A binder for this site on the STAS domain-containing protein from Planctomycetia faces a mixed chemical problem. The largely helical surface sets nonpolar side chains, which favor being covered, beside charged ones, which need either water or a polar partner. The starting design is a 66-residue minibinder that presents its second and third helices to this surface.

Target: MLNFTTSETGGVMIVSFEAVEEENLDWQFSRRDWLYKTIESREDGRFALDLTDVGYLASSEIGFLVTVKRRIDRRKGQLVLYGVAPYVLDIFRTMNLHKILEVADTRTAALARLRT

Starting binder: MSEFYKVYEQLPDKQLRKEFLNLYGILVDYYKENPNFTDEDLKDFKKGFIKYYKKLASSKLFKKLQ

Backbone model:
């Protein structure tokens, strides 16, 4: 399961993920619901997902990321991922997810793609 | 559709089979909702999805034998 924290830099919301072993399903659903509502409250929102601390993604976690992208797109927002490990990039490439999930090499590159 | 079903049956456990179906549904919905994607884009994506899970099924069986 992915836990996350949020911060704001230059009009970009940064969502920083980490993998956790503990599963409190009610809390996890509440956190995901909060994120979805936050995304939906921002027309033309700019989001960066930091995956630096994520070395592995299960299929359910890939589904969560795609759902985040869908919700951002519905509000005409932008999404860029960074800190994506080579193992995870290989999964994205194999599944042809590069058309859905834009990945930048660095935090700086991701923020530059998210126009101010 | 028969290739989709063959991959589903090759997956070694029930949890992975459930994840296969769930992720497929999410991705198909995304491609259908997005006006920037064509029917050909959806077909290409389905092929990549099947390819990934075929590779995953083979890899897990191989690791289990080692």
């Amino acid at each position: 399961m992915l836990n996350f924290t949020t911060s704001e830099t230059g009009g970009v919301m940064i969502v920083s993920f980490e993998a956790v072993e503990e599963e409190n399903l009610d809390w996890q659903f509440s956190r995901r619901d909060w994120l979805y509502k936050t995304i939906e409250s921002r027309e033309d929102g700019r989001f960066a997902l930091d995956l630096t601390d994520v070395g592995y993604l299960a299929s359910s976690e890939i589904g969560f990321l795609v759902t985040v992208k869908r919700r951002i797109d519905r509000r005409k927002g932008q999404l860029v991922l960074y800190g994506v490990a080579p193992y995870v990039l290989d999964i994205f490439r194999t599944m042809n997810l590069h058309k859905i999930l834009e990945v930048a090499d660095t935090r700086t590159a991701a923020l530059a793609r998210l126009r101010t | 559709m028969s290739e989709f079903y063959k991959v589903y049956e090759q997956l070694p456990d029930k949890q992975l089979r459930k994840e296969f179906l769930n992720l497929y549904g999410i991705l198909v919905d995304y491609y259908k909702e997005n006006p920037n994607f064509t029917d050909e884009d959806l077909k290409d994506f389905k092929k990549g999805f099947i390819k990934y899970y075929k590779k995953l099924a083979s890899s897990k069986l191989f690791k289990k034998l080692q």

Every structure and effect on binding described here is computed, and none is measured. Each design edits the running best, initially the starting binder, and its edits are carried forward only where stated.

## Design 1: Y30L, G48A, Y53I

Binder Y30 packs against target K69, R70 and I100 and hydrogen-bonds to D73. In helix 3, G48 grazes target residues 94–96 and Y53 hydrogen-bonds to target S59. When the three edits are introduced, predicted binding weakens. No reliable pose emerges, so new contacts are unknown, but losing both tyrosine hydroxyls is a plausible cause.

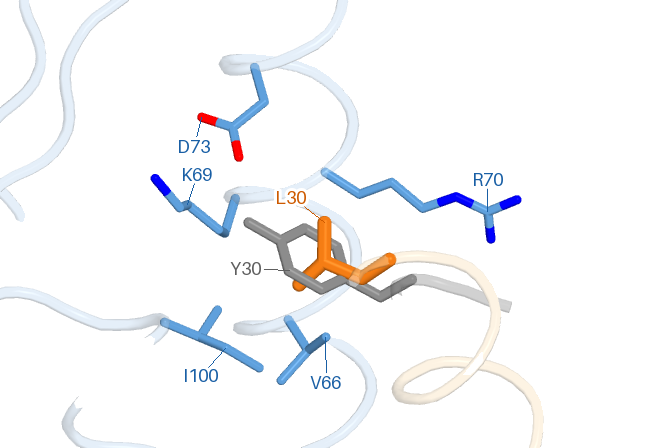
Y30L beside target K69, R70, D73 and I100, with the old side chain gray, the new one orange and target residues blue. Throughout, dashed lines are the polar contacts of just the one model drawn; only those that persist from model to model count as bonds in the text.

## Design 2: E19Y, L23W

Both positions lie in helix 2, where E19 touches target S59 and L23 packs against target S59, I62 and M95. These edits push predicted binding sharply downward. The pose is again uncertain; tryptophan may be too large for the space leucine fills.

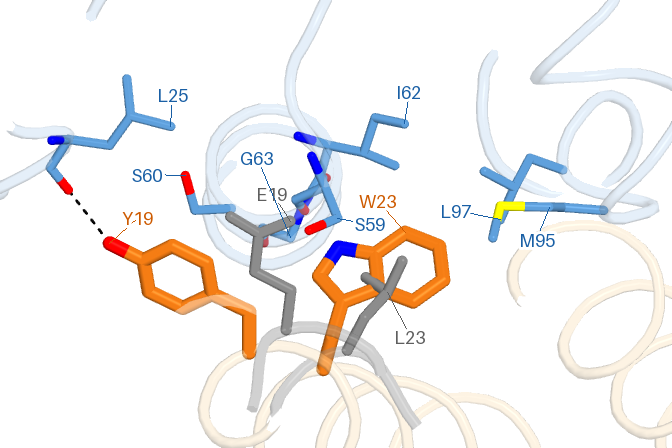
L23W and E19Y near target S59, I62 and M95.

## Design 3: F45I, I50L

In helix 3, F45 only brushes target M95 and N96, while I50 has no stable target contact. If both are replaced, binding is expected to improve greatly, and this design becomes the running best. I45 packs against target N96, K99 and I100, and binder D44 gains a salt bridge to K99, although L27 and F49 lose some packing. Since L50 makes no lasting contact, the likelier explanation is that a compact, branched side chain at 45 seats the helix better.

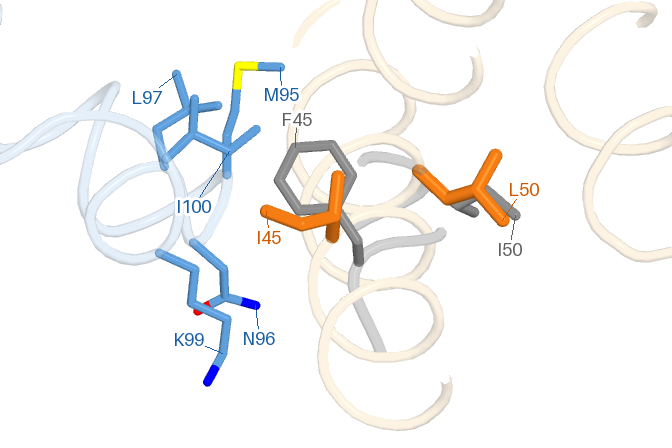
F45I and I50L with target N96, K99 and I100.

## Design 4: L27Q, K55R

Binder L27 rests on target V66, and K55 lightly touches target T94. With these edits, modelled binding weakens. R55 forms a salt bridge with target D90 and a hydrogen bond to T94, but Q27 only skims target M95 and L97. The new polar contacts apparently cannot offset replacing leucine with an amide on a nonpolar patch.

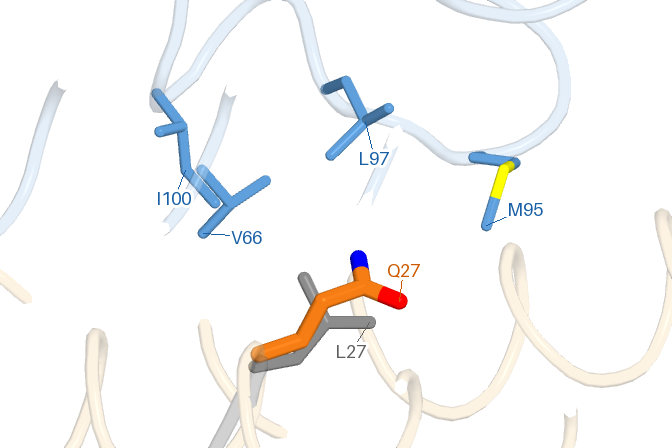
L27Q among target V66, M95 and L97.

## Design 5: E19D, I26Y

E19 contacts target S59, and I26, further along helix 2, covers target G63 and V66. The pair drives predicted binding steeply down. D19 retains its contact, whereas Y26 keeps G63 but loses V66. A long, flat ring probably fits this shallow surface less well than isoleucine.

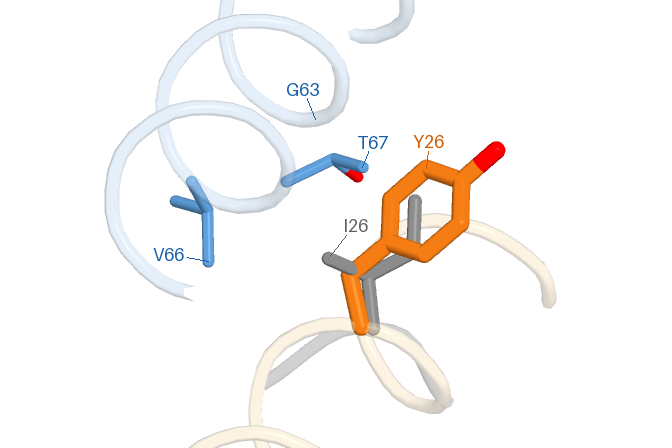
I26Y facing target G63, V66 and T67.

## Design 6: E19V, L27F

The same helix is edited at E19, against target S59, and L27, against target V66. If these edits are made, binding is expected to weaken greatly. V19 still touches S59, and F27 adds target M95 and L97 to V66. The contacts do not explain the loss, though the larger ring could crowd the interface.

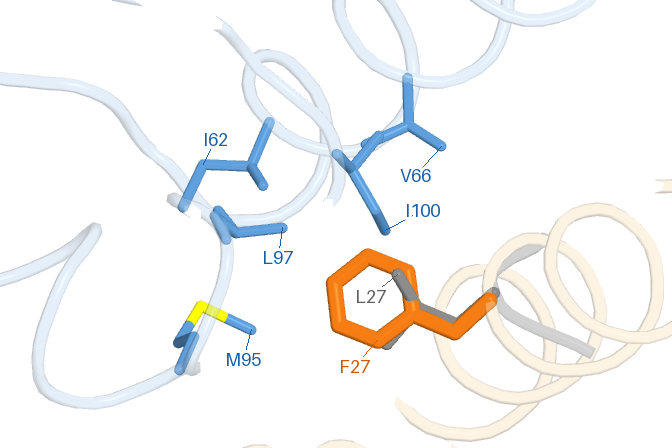
L27F with target V66, M95 and L97.

## Design 7: K51R, L56N

In helix 3, K51 packs against target T94, and L56 has no persistent partner on the target. When both edits are introduced, predicted binding improves, giving a new running best. R51 keeps the packing and hydrogen-bonds to the T94 backbone, a role suited to its guanidinium group. N56 makes no stable contact, but the binder's tail engages: L65 packs on target Y56, and Q66 hydrogen-bonds to target Y56 and S59. Either edit could contribute.

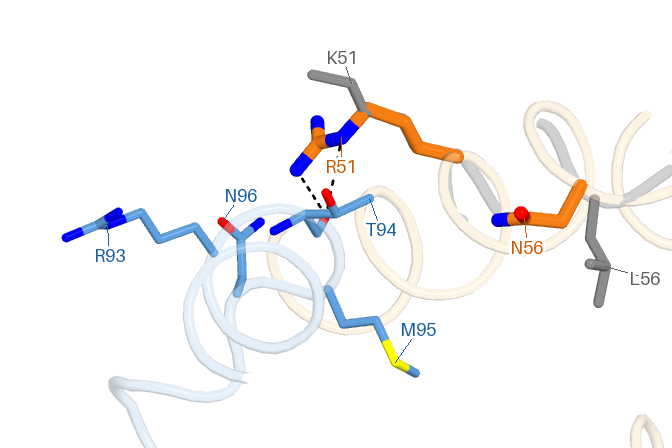
K51R and L56N with target R93, T94 and M95.

## Design 8: R51K, Y53L

R51 holds the backbone of target T94, and Y53 hydrogen-bonds to target S59. These edits send computed binding far downward. K51 scarcely reaches T94, L53 loses steady contact, and binder L65 leaves target Y56. Added packing from binder F20, L23 and F49 seems a poor substitute for the lost hydrogen bonds.

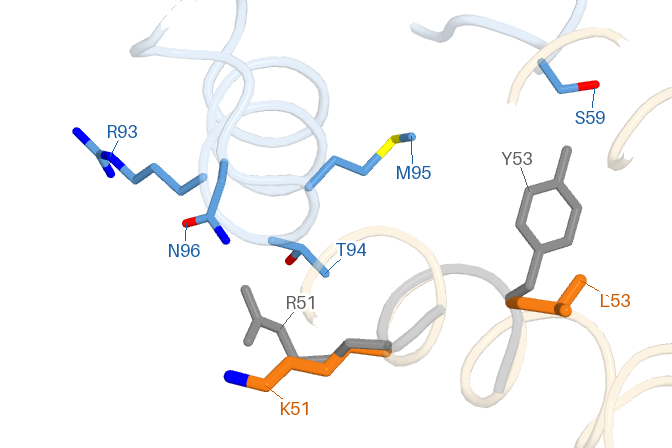
R51K and Y53L with target S59 and T94.

## Design 9: E19Y, D41T

E19 now lacks a stable target contact, while D41 in helix 3 forms a salt bridge with target K99. If both are replaced, binding is expected to stay about the same, and the running best stands. Y19 grazes target S59, while T41 and binder F37 lose K99. Binder D44 still pairs with that lysine, perhaps making D41 dispensable. The tolerance of Y19 here also points to L23W as the likelier problem in design 2.

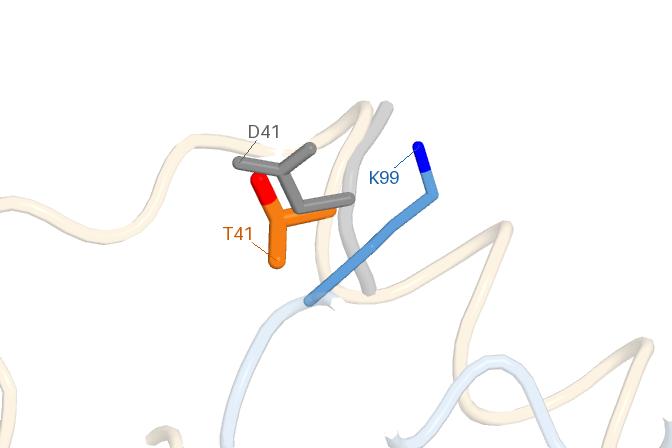
D41T beside target K99.

## Design 10: L11I, L27I, S59M

The binder's loop residues L11 and S59 have no steady target contacts, and L27 packs on target V66. With all three edited, predicted binding weakens greatly. I11 and M59 remain uninvolved, I27 gives up V66 for a faint contact with target M95, and the tail releases target Y56. Leucine's shape may matter as much as its hydrophobicity, though the loop edits could act indirectly.

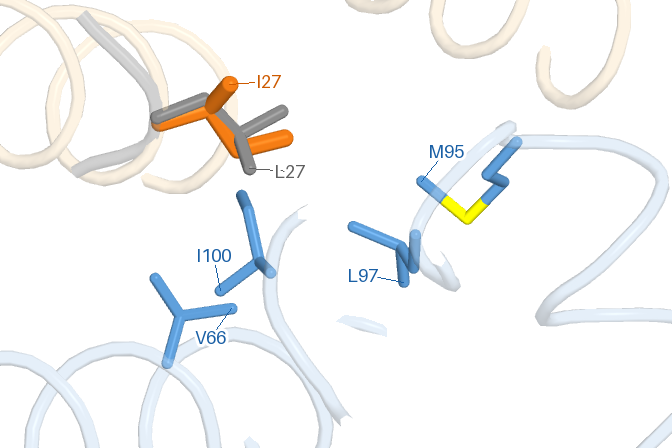
L27I near target V66 and M95.

## Design 11: E33Q, Y52S

E33, late in helix 2, forms salt bridges with target R70 and R74, while Y52 in helix 3 covers target I91 and M95. The edits push modelled binding strongly downward. The pose shifts, Q33 retains only a hydrogen bond to R70, and S52 touches target T94 and M95 but not I91. Lost charge pairing and lost aromatic surface may both contribute.

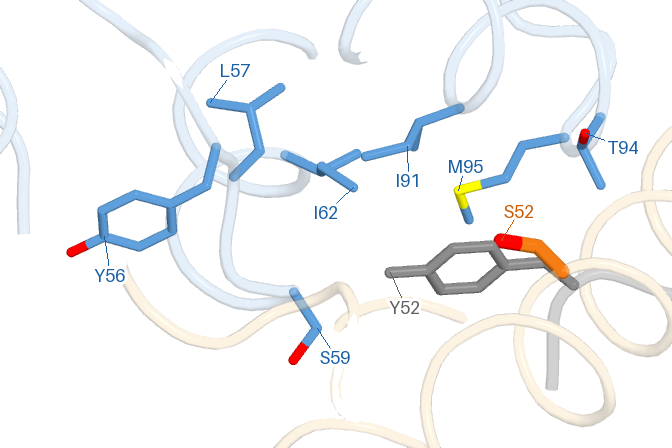
Y52S with target I91, T94 and M95.

## Design 12: E33G, G48A

E33 pairs with target R70 and R74, and G48 lies lightly against target T94, M95 and N96. If these edits are introduced, binding is expected to fall substantially. G33 loses both arginines. A48 packs on M95 and N96, but binder D44 loses its backbone hydrogen bond to N96. The added methyl group may hold helix 3 away, compounding the missing charge.

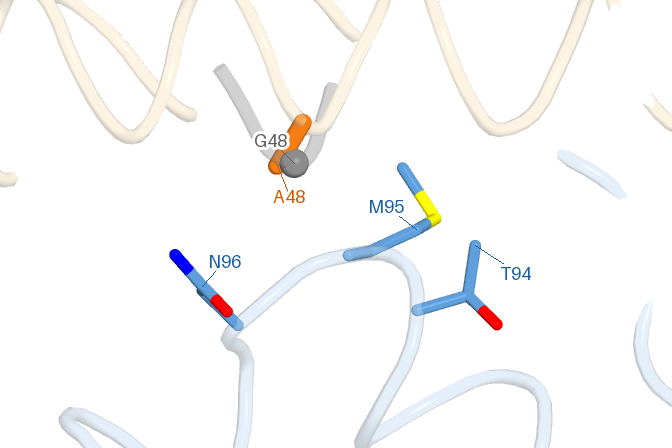
G48A against target T94, M95 and N96.

## Design 13: E33D, D39E, L65A

E33 engages target R70 and R74, D39 has no regular target contact, and L65 in helix 4 packs on target Y56. When these edits are combined, predicted binding weakens. D33 preserves both salt bridges and E39 remains free, but A65 loses Y56. Binder Q66 also releases Y56, and Y53 releases target S59, suggesting that the loosened tail matters more than the shortened acid.

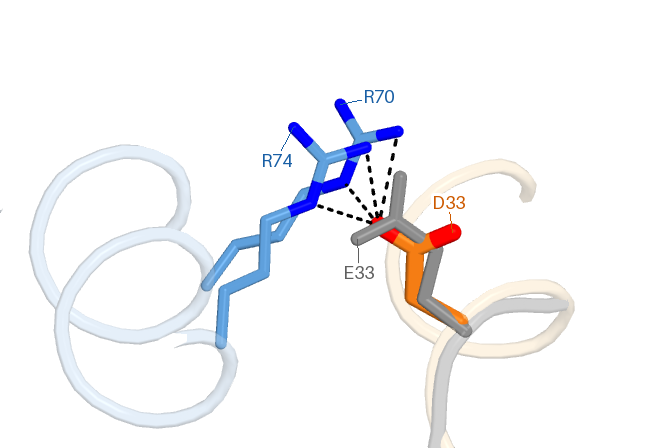
E33D with target R70 and R74.

## Design 14: F37E, Q66V

F37, in the loop between helices 2 and 3, packs on target K99 and I100. The terminal Q66 touches target A58 and hydrogen-bonds to Y56 and S59. These edits drive computed binding sharply down. Neither new residue keeps a stable contact, and binder D41 loses its salt bridge to K99. Glutamate is probably a poor cover for I100, and valine's side chain cannot hydrogen-bond.

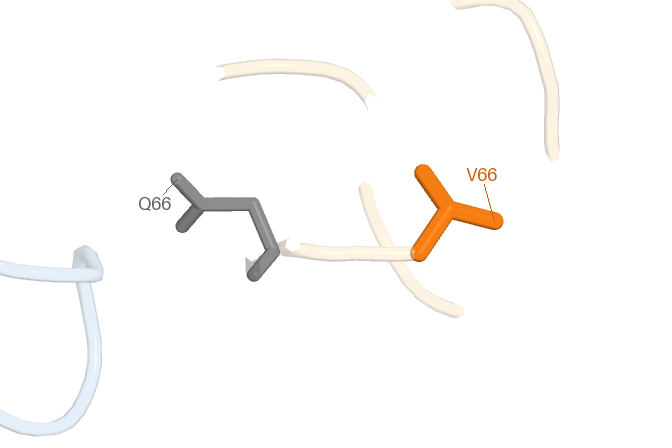
Q66V, with the old binder laid onto the new pose and no target residue close enough to draw.

## Design 15: Y52G, L65A

Y52 covers target I91 and M95, and L65 rests on target Y56. If both are truncated, binding is expected to weaken. G52 merely brushes target T94 and M95, A65 grazes target A58 and S60, and binder Q66 loses its hold on Y56. Binder L61 moves onto I91, perhaps partly making up for the missing ring.

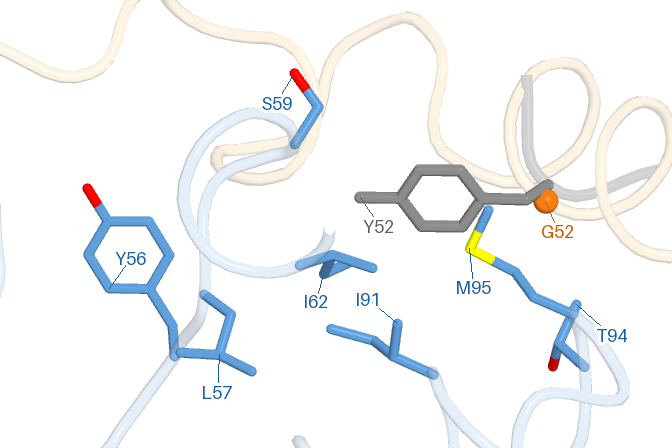
Y52G near target I91, T94 and M95.

## Design 16: N34D, L65R

The binder's loop residue N34 just reaches target D73, while L65 packs on target Y56. With these edits, predicted binding weakens greatly. D34 has no steady contact, R65 trades Y56 for a salt bridge with target E61, and binder F37 leaves target K99 and I100. Repulsion between D34 and D73 and the loss of leucine packing are both plausible causes.

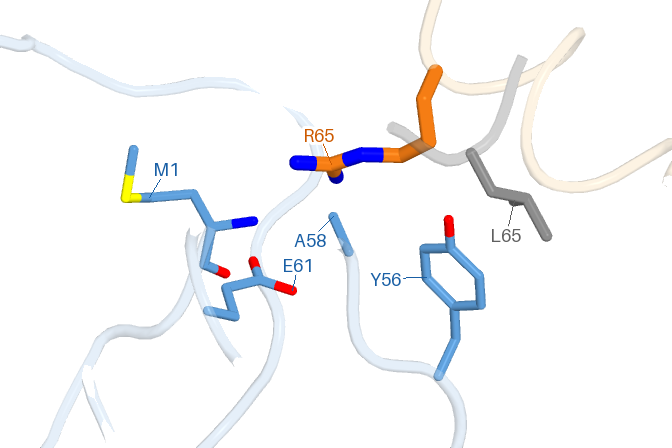
L65R with target Y56 and E61.

## Design 17: F49M, Y53L

In helix 3, F49 barely meets target M95, and Y53 hydrogen-bonds to target S59. The pair pushes modelled binding far downward. M49 packs on M95, but L53 loses contact, and binder F37, D44 and I45 shed packing around target K99 and I100. Each replacement of Y53 accompanies a loss, suggesting a need for its reach and hydroxyl, although none is tested alone.

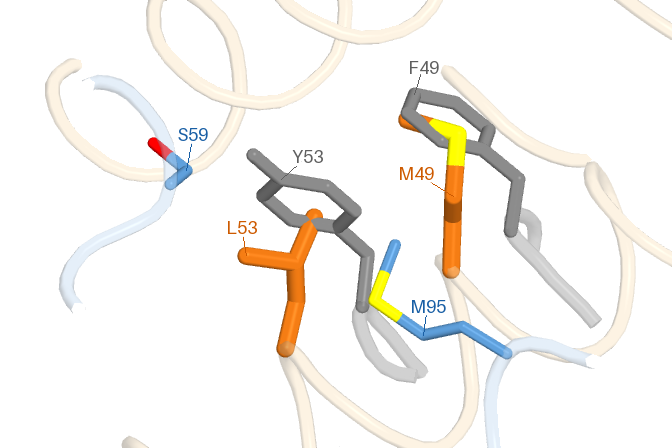
F49M and Y53L with target M95 and S59.

## Design 18: E40Q, L42F, K63R

Neither E40 and L42 in helix 3 nor K63 in helix 4 touches the target consistently. If all three are edited, binding is expected to improve, and this design becomes the running best. The new residues likewise make no stable contacts, but binder F49 now packs on target M95. The effect is presumably indirect, perhaps through the binder's internal packing, and cannot be assigned to one edit.

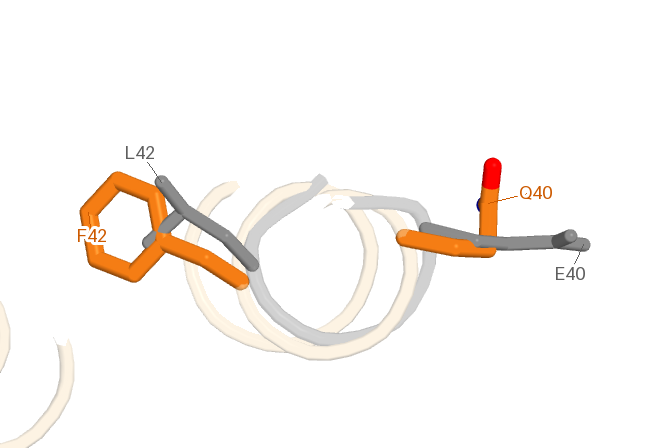
E40Q and L42F, with no target residue close enough to draw.

## What the target favors

Design 18 is the best overall, carrying E40Q, L42F, F45I, I50L, K51R, L56N and K63R. Its modelled interface is confident, and its predicted binding is far better than that of the starting binder.

Final binder: MSEFYKVYEQLPDKQLRKEFLNLYGILVDYYKENPNFTDQDFKDIKKGFLRYYKKNASSKLFRKLQ

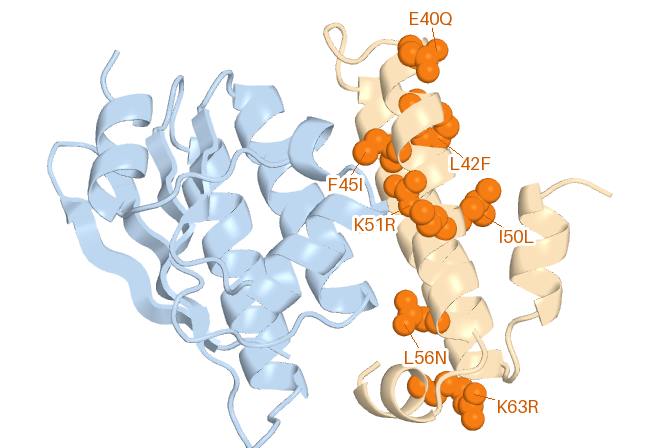
The final complex, with the target pale blue, the binder pale orange and side chains that differ from the start as orange spheres.

Because the edits come in groups, individual preferences remain inferences. The predictions favor a closely fitted nonpolar center: binder L23, I26 and L27 over target I62, G63 and V66; F37 and I45 against target K99 and I100; and F49 and Y52 around target M95.

Around it, they favor matched polar groups: binder Y30 for target D73, an acid at 33 for target R70 and R74, D44 for target K99, R51 for the target T94 backbone, and Y53 for target S59. In the tail, L65 and Q66 hold target Y56. Binder positions 19 and 41 appear more tolerant.

The predictions disfavor aromatic rings at binder positions 23, 26 and 27, a polar or β-branched residue at 27, enlarging G48, neutralizing E33, and removing the interface tyrosines. They also disfavor designs that gain a peripheral salt bridge while giving up a well-seated leucine.